The target is the putative restriction endonuclease domain-containing protein from Micromonospora sonchi.

Target sequence: MRQQRADYTLEDLLALPDDAPRVELVDGVIQVTPSPTLGHQDISSLLWLWLWLRSHAPAHLRATQAVGVGLSHNTSRQPDVVLCRAGLPSDRSRLRPTDVVLAVEVVSPGTRRVDRFAKPGEYAAAGIPFYWRSSRTPCTCTRTASETGSGRAVSGSTSWSSTARS

Starting binder sequence: EEEDDDDDLEELLLEGLEFSEKDEKDLEAFESSGSTYEDDDGDMEFYSNSDDPELARWLFRIWKLARRFLQRRRRRRRRRRRQ

Backbone model:
């Protein structure tokens, strides 16, 4: 009988060899992250630059990319961009949630539901106060046709989209 | 000229410093509605779970302008490729 239980911890993640693929840990399960596309990296880099140019006010923040955040003993994520406290030692390879102000995820087509529904709750439960989710697609140009009838069953509030009216 | 887009990036980054009257109304709506803000087309969502309203306002402003910057860049790149 095979034992396929995935009870990995943050400590297990730290023990991986240096040449191991980059991974995330989700409720004890190691997940290998696919290599990002150039388009994903373009958006990630632009968001990082945008934040970096503005993070000096407040002066205690620092924008960085692709650094792991240990959310709990069995969950660790690697957001595309992070806004964190500035005074951290430069040899840190993983952040604590108390170091993080904002986590930013650039959505890939295969991760859209996770980025939209799971990750906001994970970051909030860890005490990270802000989360941005950014799409790489120009879906705004074609999206109107899918908004038929009953109003989106997204998030439940009937008017939050209309209050953001643009 | 394909490189006009790159020359425009600096202007677009600097231009994003203006926060319009419409943006201020969106900020007021965000402050009234609570912890989550999604743009009209789902391009860029902003989630807030913080007791620090000054930081939330600051981040919301930067988010609005970053979203606008990305949308403008995306539209410019599309127009170029249609030639």
């Amino acid at each position: 009988m095979r034992q396929q239980r995935a009870d990995y911890t943050l400590e297990d993640l730290l023990a991986l060899p240096d040449d191991a693929p980059r991974v995330e840990l989700v409720d004890g399960v190691i997940q290998v992250t696919p290599s990002p596309t150039l388009g994903h990296q373009d958006i990630s880099s632009l968001l990082w630059l945008w934040l970096w140019l503005r993070s000096h006010a407040p002066a205690h923040l620092r924008a960085t990319q692709a650094v792991g955040v240990g959310l709990s003993h069995n969950t660790s994520r690697q957001p595309d961009v992070v806004l964190c406290r500035a005074g951290l030692p430069s040899d840190r390879s993983r952040l604590r949630p108390t170091d993080v102000v904002l986590a930013v995820e650039v959505v890939s087509p295969g991760t859209r539901r996770v980025d939209r529904f799971a990750k906001p709750g994970e970051y909030a439960a860890a005490g990270i106060p802000f989360y941005w989710r950014s799409s790489r697609t120009p879906c705004t140009c074609t999206r109107t046709a899918s908004e038929t009838g009953s109003g989106r069953a997204v998030s439940g509030s009937t008017s939050w989209s209309s209050t953001a009216r643009s | 000229e394909e490189e006009d887009d790159d020359d425009d990036l600096e202007e677009l980054l600097l231009e994003g410093l203006e926060f319009s009257e419409k943006d201020e109304k969106d900020l007021e709506a965000f402050e009234s509605s609570g912890s989550t803000y999604e743009d009209d087309d789902g391009d860029m969502e902003f989630y807030s779970n913080s007791d620090d309203p000054e930081l939330a306002r600051w981040l919301f402003r930067i988010w609005k302008l970053a979203r606008r910057f990305l949308q403008r860049r995306r539209r410019r790149r599309r127009r170029r490729r249609r030639q």

All structures and effects here are computed, not measured, with each effect reflecting how a model rates the predicted interface.

What happens with the binder swaps D26→Q and Y47→I, where D26 has no lasting target contact and Y47, on strand 2, lies against target P120 and Y131?

The variant ranks worse and is dropped. I47 keeps both neighbours and the backbone hydrogen bond to Y131, while Q26 stays free and the pose shifts. A flat ring may suit this patch better than a branched chain, though the swaps are not tested separately.

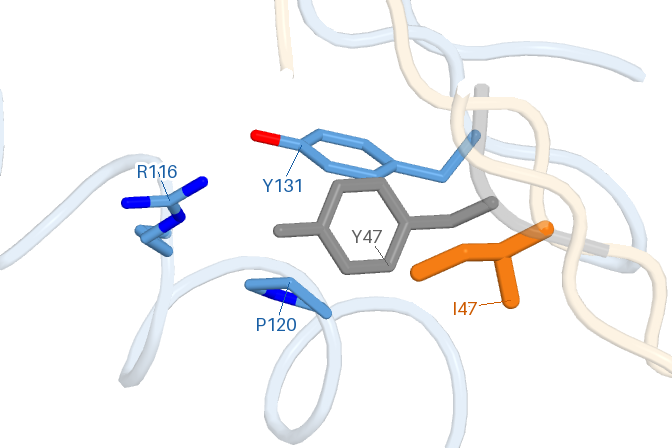
Y47→I beside target R116, P120 and Y131, with the old side chain gray, the new one orange and target residues blue. Dashes in these pictures mark polar contacts in a single prediction; the text counts only contacts that most of the models share.

How does L13→K fare, given that this helix 1 leucine touches target W50 and makes a backbone hydrogen bond to target R54?

It ranks better and becomes the parent sequence, on which further swaps are made. K13 has no steady partner, but the binder shifts so that its L12 and L17 meet W50. The gain plausibly comes from this new hydrophobic cover for the tryptophan.

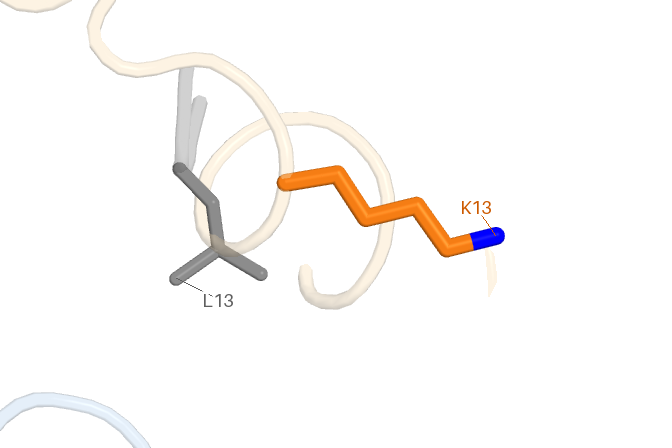
L13→K, with the old binder overlaid on the new pose and no target residue near enough to draw.

What about S35→G, at a binder loop position that does not engage the target?

The swap is predicted to be tolerated, and the parent sequence stands. G35 is also unengaged. Binder L14 gains contact with target W50 and R54, without evident benefit.

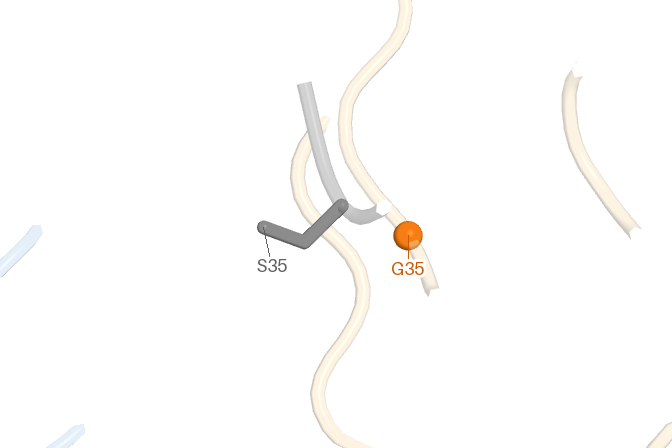
S35→G, with no target residue within drawing distance.

What does L12→M do to the helix 1 position that now rests on target W50?

The ranking holds level, so the swap is not kept. The longer, flexible methionine reaches target L46, L49 and L53 as well as W50, showing that wider contact need not improve a prediction.

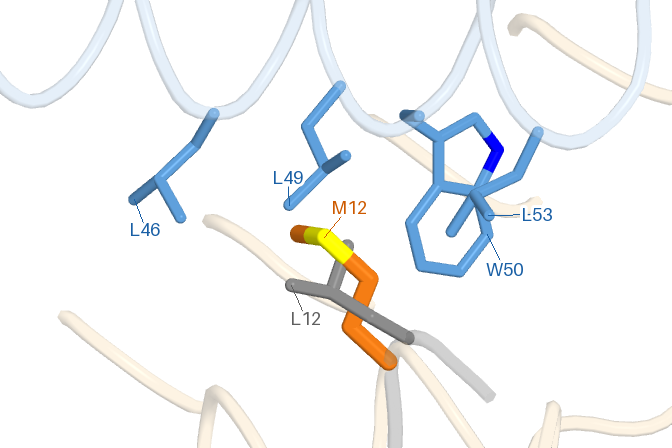
L12→M among target L46, L49, W50 and L53.

How do G42→K, W63→Y and L70→V fare together? Binder G42 hydrogen-bonds through its backbone to target S135, while on helix 3, W63 meets target W132 and L70 meets target I43 and L47.

The set is predicted to be severely damaging and is discarded. Y63 still meets W132, but K42 only grazes S135, and V70 leaves its hydrophobic partners to brush target S134. The shifted binder also loses its L12 contact with target W50. Valine may be too short here, though any of the swaps could contribute.

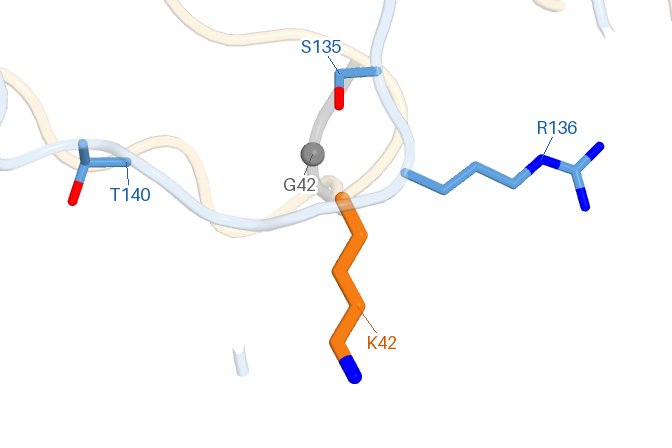
G42→K near target S135, R136 and T140.

What follows from A56→E, where the helix 3 alanine sits against target F130?

The variant ranks about the same and is set aside. E56 still touches F130, perhaps using its hydrocarbon stem while the charge points away.

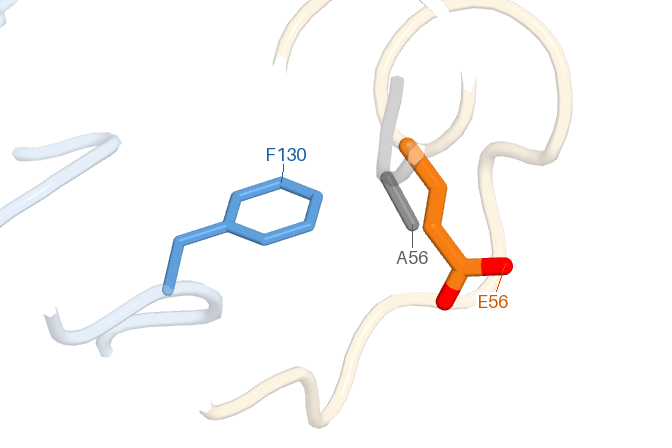
A56→E next to target F130.

And E45→K with L65→R? Binder E45, on strand 2, forms salt bridges with target R116 and R133, and L65, on helix 3, leans on target W50.

This pair ranks worse than the parent sequence. K45 retains backbone pairing with R133, but loses both salt bridges and puts a positive charge beside that arginine. R65 still touches W50. Repulsion is a likely cause, although a cost from R65 cannot be excluded.

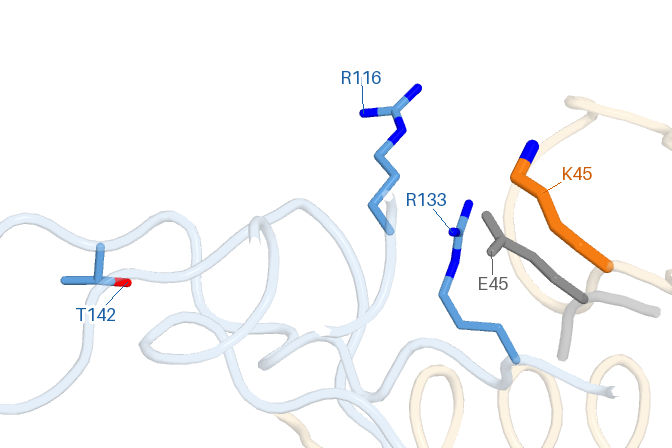
E45→K with target R116, R133 and T142.

What of the loop swaps D41→S, G42→A and N49→A? Binder D41 has no regular partner, while the G42 and N49 backbones bond to target S135 and P129, respectively.

Together they are predicted to be tolerated, but are not adopted. S41 stays free, and A42 only skims S135, so that hydrogen bond appears dispensable. A49 keeps the P129 bond, which needs no particular side-chain atoms.

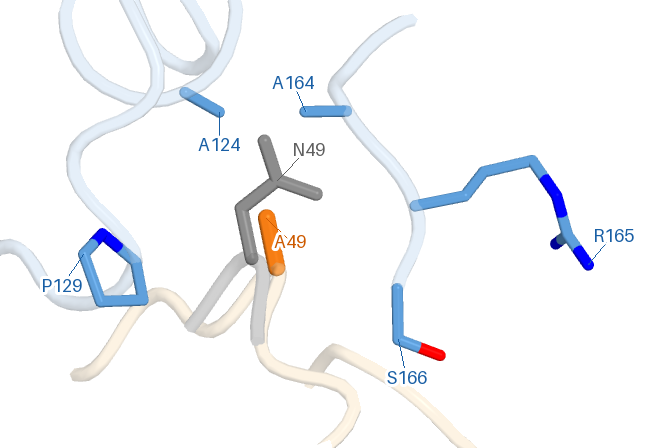
N49→A near target A124, P129, A164, R165 and S166.

How does G42→L combine with R78→Y, when the glycine bonds to target S135 and the helix 3 arginine has no settled contact?

The combination is predicted to be damaging and is left behind. L42 meets target I43 and R136, while Y78 finds no partner. The binder moves, taking its L12 and L17 off target W50 and its L70 off I43. Bulk at position 42 may disturb the fit, consistent with the lysine and alanine variants.

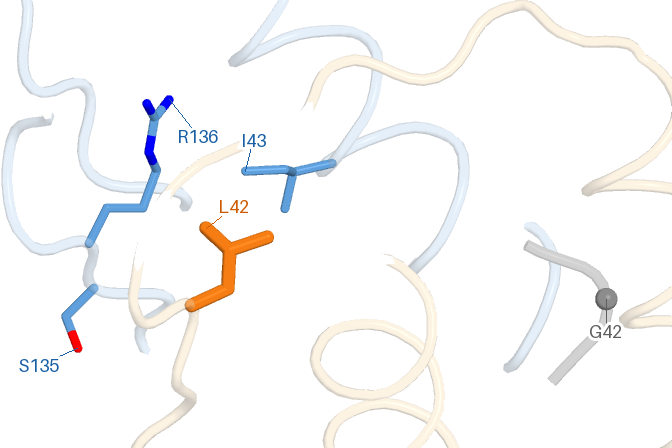
G42→L by target I43, S135 and R136, with the old binder overlaid on the new pose.

What comes of L12→M, W63→F and R74→A? Binder L12 touches target W50, W63 touches target W132, and R74, on helix 3, grazes target R136.

The variant ranks better, and all three swaps enter the parent sequence. M12 covers target L46, L49 and W50 and makes a backbone hydrogen bond to target R54. F63 stays on W132, and A74 brushes target P138 and T140. In the shifted pose, binder D43 gains target P138 and C139. Since L12→M alone is neutral, the gain probably requires at least one of the other swaps.

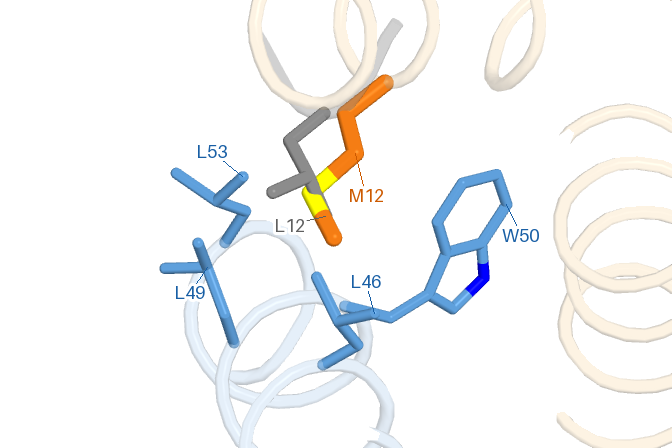
L12→M among target L46, L49, W50 and L53, with the old binder superimposed on the new pose.

Where do M44→F, F63→H and F69→M lead? Binder M44, on strand 2, touches target S134, while on helix 3, F63 meets target W132 and F69 meets target L46 and W50.

The result ranks worse, so the parent sequence stays. F44 adds target W132 and R133, and H63 and M69 keep their positions' partners, but binder E38 loses its salt bridge to target R116. Position 63 may disfavor polar rings, as both histidine and tyrosine occur in poorer variants, though neither is tested alone.

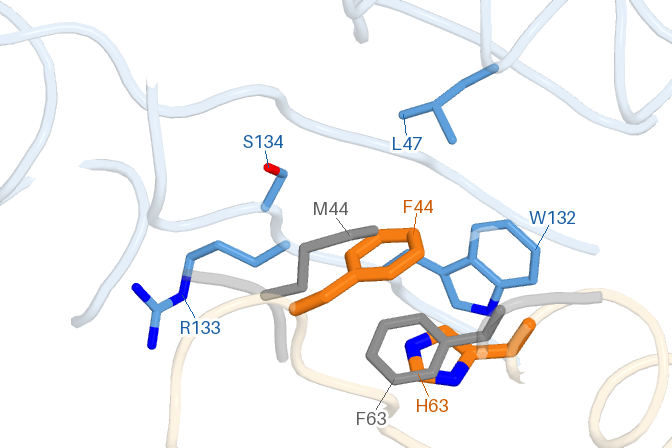
M44→F and F63→H with target L47, W132, R133 and S134.

What is the effect of D40→E with Q71→R, where binder loop residue D40 forms a salt bridge with target R143 and Q71, on helix 3, skims target C139?

The ranking is essentially unchanged, and neither is retained. E40 preserves the charge and the bridge, and R71 only brushes target P138, C139 and C141, which probably explains the level result.

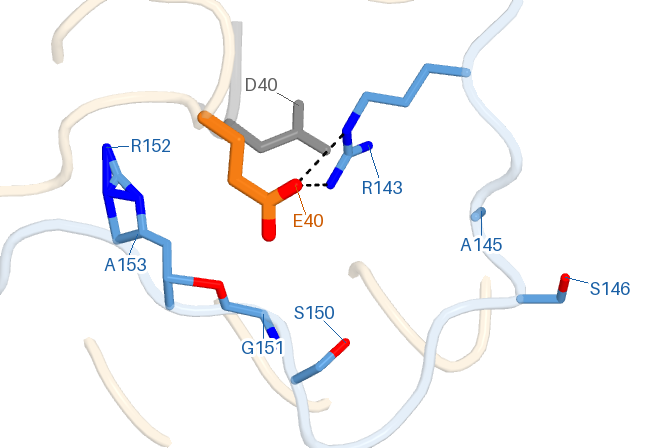
D40→E with target R143 and nearby residues including A145 and R152.

How about D43→N, E45→S and I62→L? Binder D43 contacts target S135, P138 and C139, and E45 bridges to target R116 and R133. I62, on helix 3, lies against target R54 and W132, with a backbone bond to target W50.

The trio is predicted to be tolerated, without displacing the parent sequence. N43 keeps only S135, and L62 loses W132. S45 gives up the salt bridges but hydrogen-bonds to R133 and preserves the backbone pairing. A negative charge at 45 thus seems optional, although new contacts between binder N49 and target A124 may compensate.

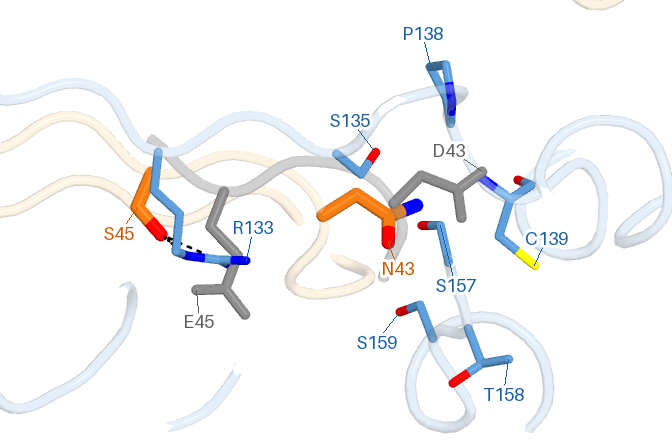
D43→N and E45→S near target residues including R133, S135, P138 and C139.

What do K22→E and N49→S bring? Binder K22, on helix 2, has no stable contact, while N49 bonds to the backbones of target P129 and T158 and touches target W160.

They rank level with the parent sequence and are not carried forward. E22 remains free, and S49 keeps just the P129 bond. As with alanine, the backbone seems to do the work at 49.

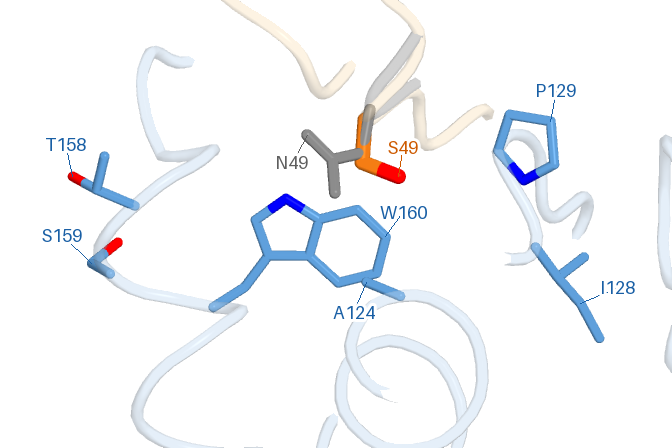
N49→S beside target residues including P129, T158 and W160.

How do S33→G, S48→F and A56→Y turn out? Binder loop residue S33 grazes target A153, V154 and S155. Binder S48, on strand 2, and A56 both touch target F130, and the S48 backbone bonds to target W160.

They are predicted to be damaging and are dropped. G33 has no lasting contact. Both new rings meet F130, but the W160 bond goes, and binder D43 slips off target P138 and C139. Two large rings replacing small side chains may crowd F130.

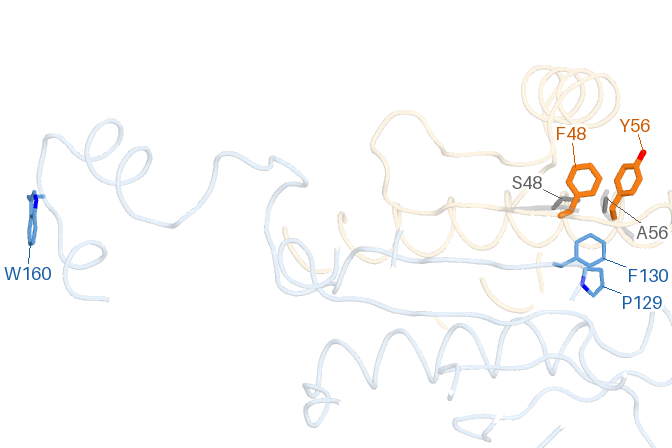
S48→F and A56→Y around target P129, F130 and W160.

What happens with S33→N and M44→Y, where the serine skims target A153 to S155 and the methionine rests on target S134?

The pair is predicted to be advantageous and joins the parent sequence. N33 has no steady partner, while Y44 spans target S134 and P138. That added packing may help, and phenylalanine at 44 does not make it in the earlier variant, but the tyrosine's share is not isolated.

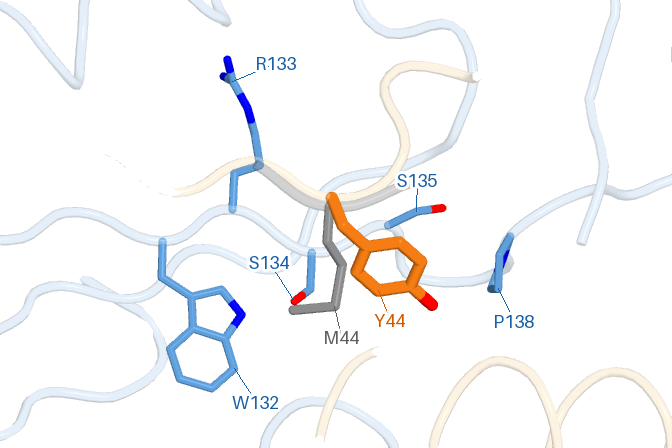
M44→Y with target W132, R133, S134, S135 and P138.

And D40→Y, I62→S and L70→I? Binder D40 now lacks a regular partner, I62 touches target R54 and W132, and L70 touches target I43 and L47.

This variant ranks far worse and is rejected. The binder takes a different pose, with Y40 against target G39, I43, V106 and R136. S62 keeps only its backbone bond to target W50, while I70 adds target L46. Lost hydrophobic packing at 62 is a plausible cause, since leucine is tolerated there, but the other swaps may also drive the move.

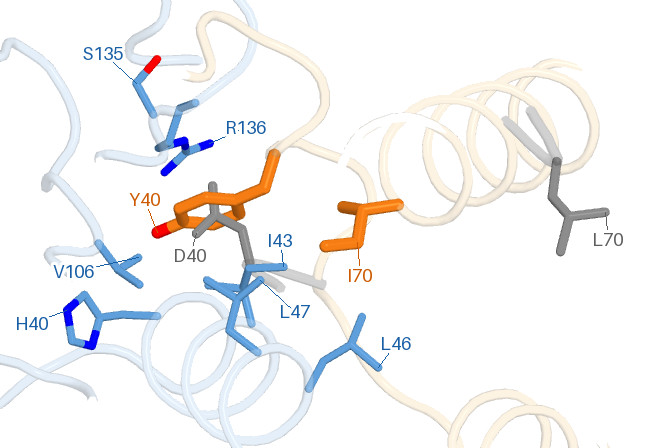
D40→Y and L70→I near target residues including I43, L46, L47 and R136, with the old binder overlaid on the new pose.

The best design carries L12→M, L13→K, S33→N, M44→Y, W63→F and R74→A. It ranks far better than the start, and its interface is predicted with confidence.

Final binder sequence: EEEDDDDDLEEMKLEGLEFSEKDEKDLEAFESNGSTYEDDDGDYEFYSNSDDPELARWLFRIFKLARRFLQRRARRRRRRRRQ

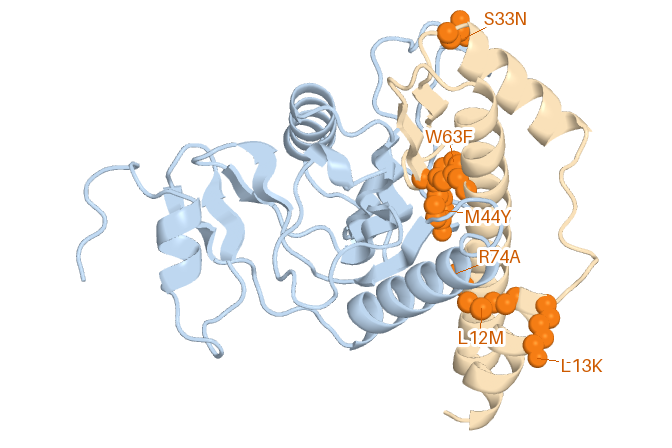
The final complex, with the target pale blue, the binder pale orange and side chains that differ from the start as orange spheres.

What, then, does this target want from a binder?

The predictions favor a strand and flanking loops whose backbone, at binder positions 43, 45, 47 and 49, pairs with target S135, R133, Y131 and P129. Along it, they prefer tyrosine at 44 and 47, and an acidic or small polar residue at 45, facing the target's arginines.

They also favor hydrophobic cover for the target's aromatic residues: binder M12, L17, L65 and F69 on W50, binder I62 and F63 on W132, and binder F46, L55 and L59 on F130. Binder L70 extends this cover to target I43 and L47.

Judging from combined swaps, the predictions disfavor positive charge at binder position 45, bulk at 42, large rings at both 48 and 56, polar replacements at 62 or 63, and valine or isoleucine at 70.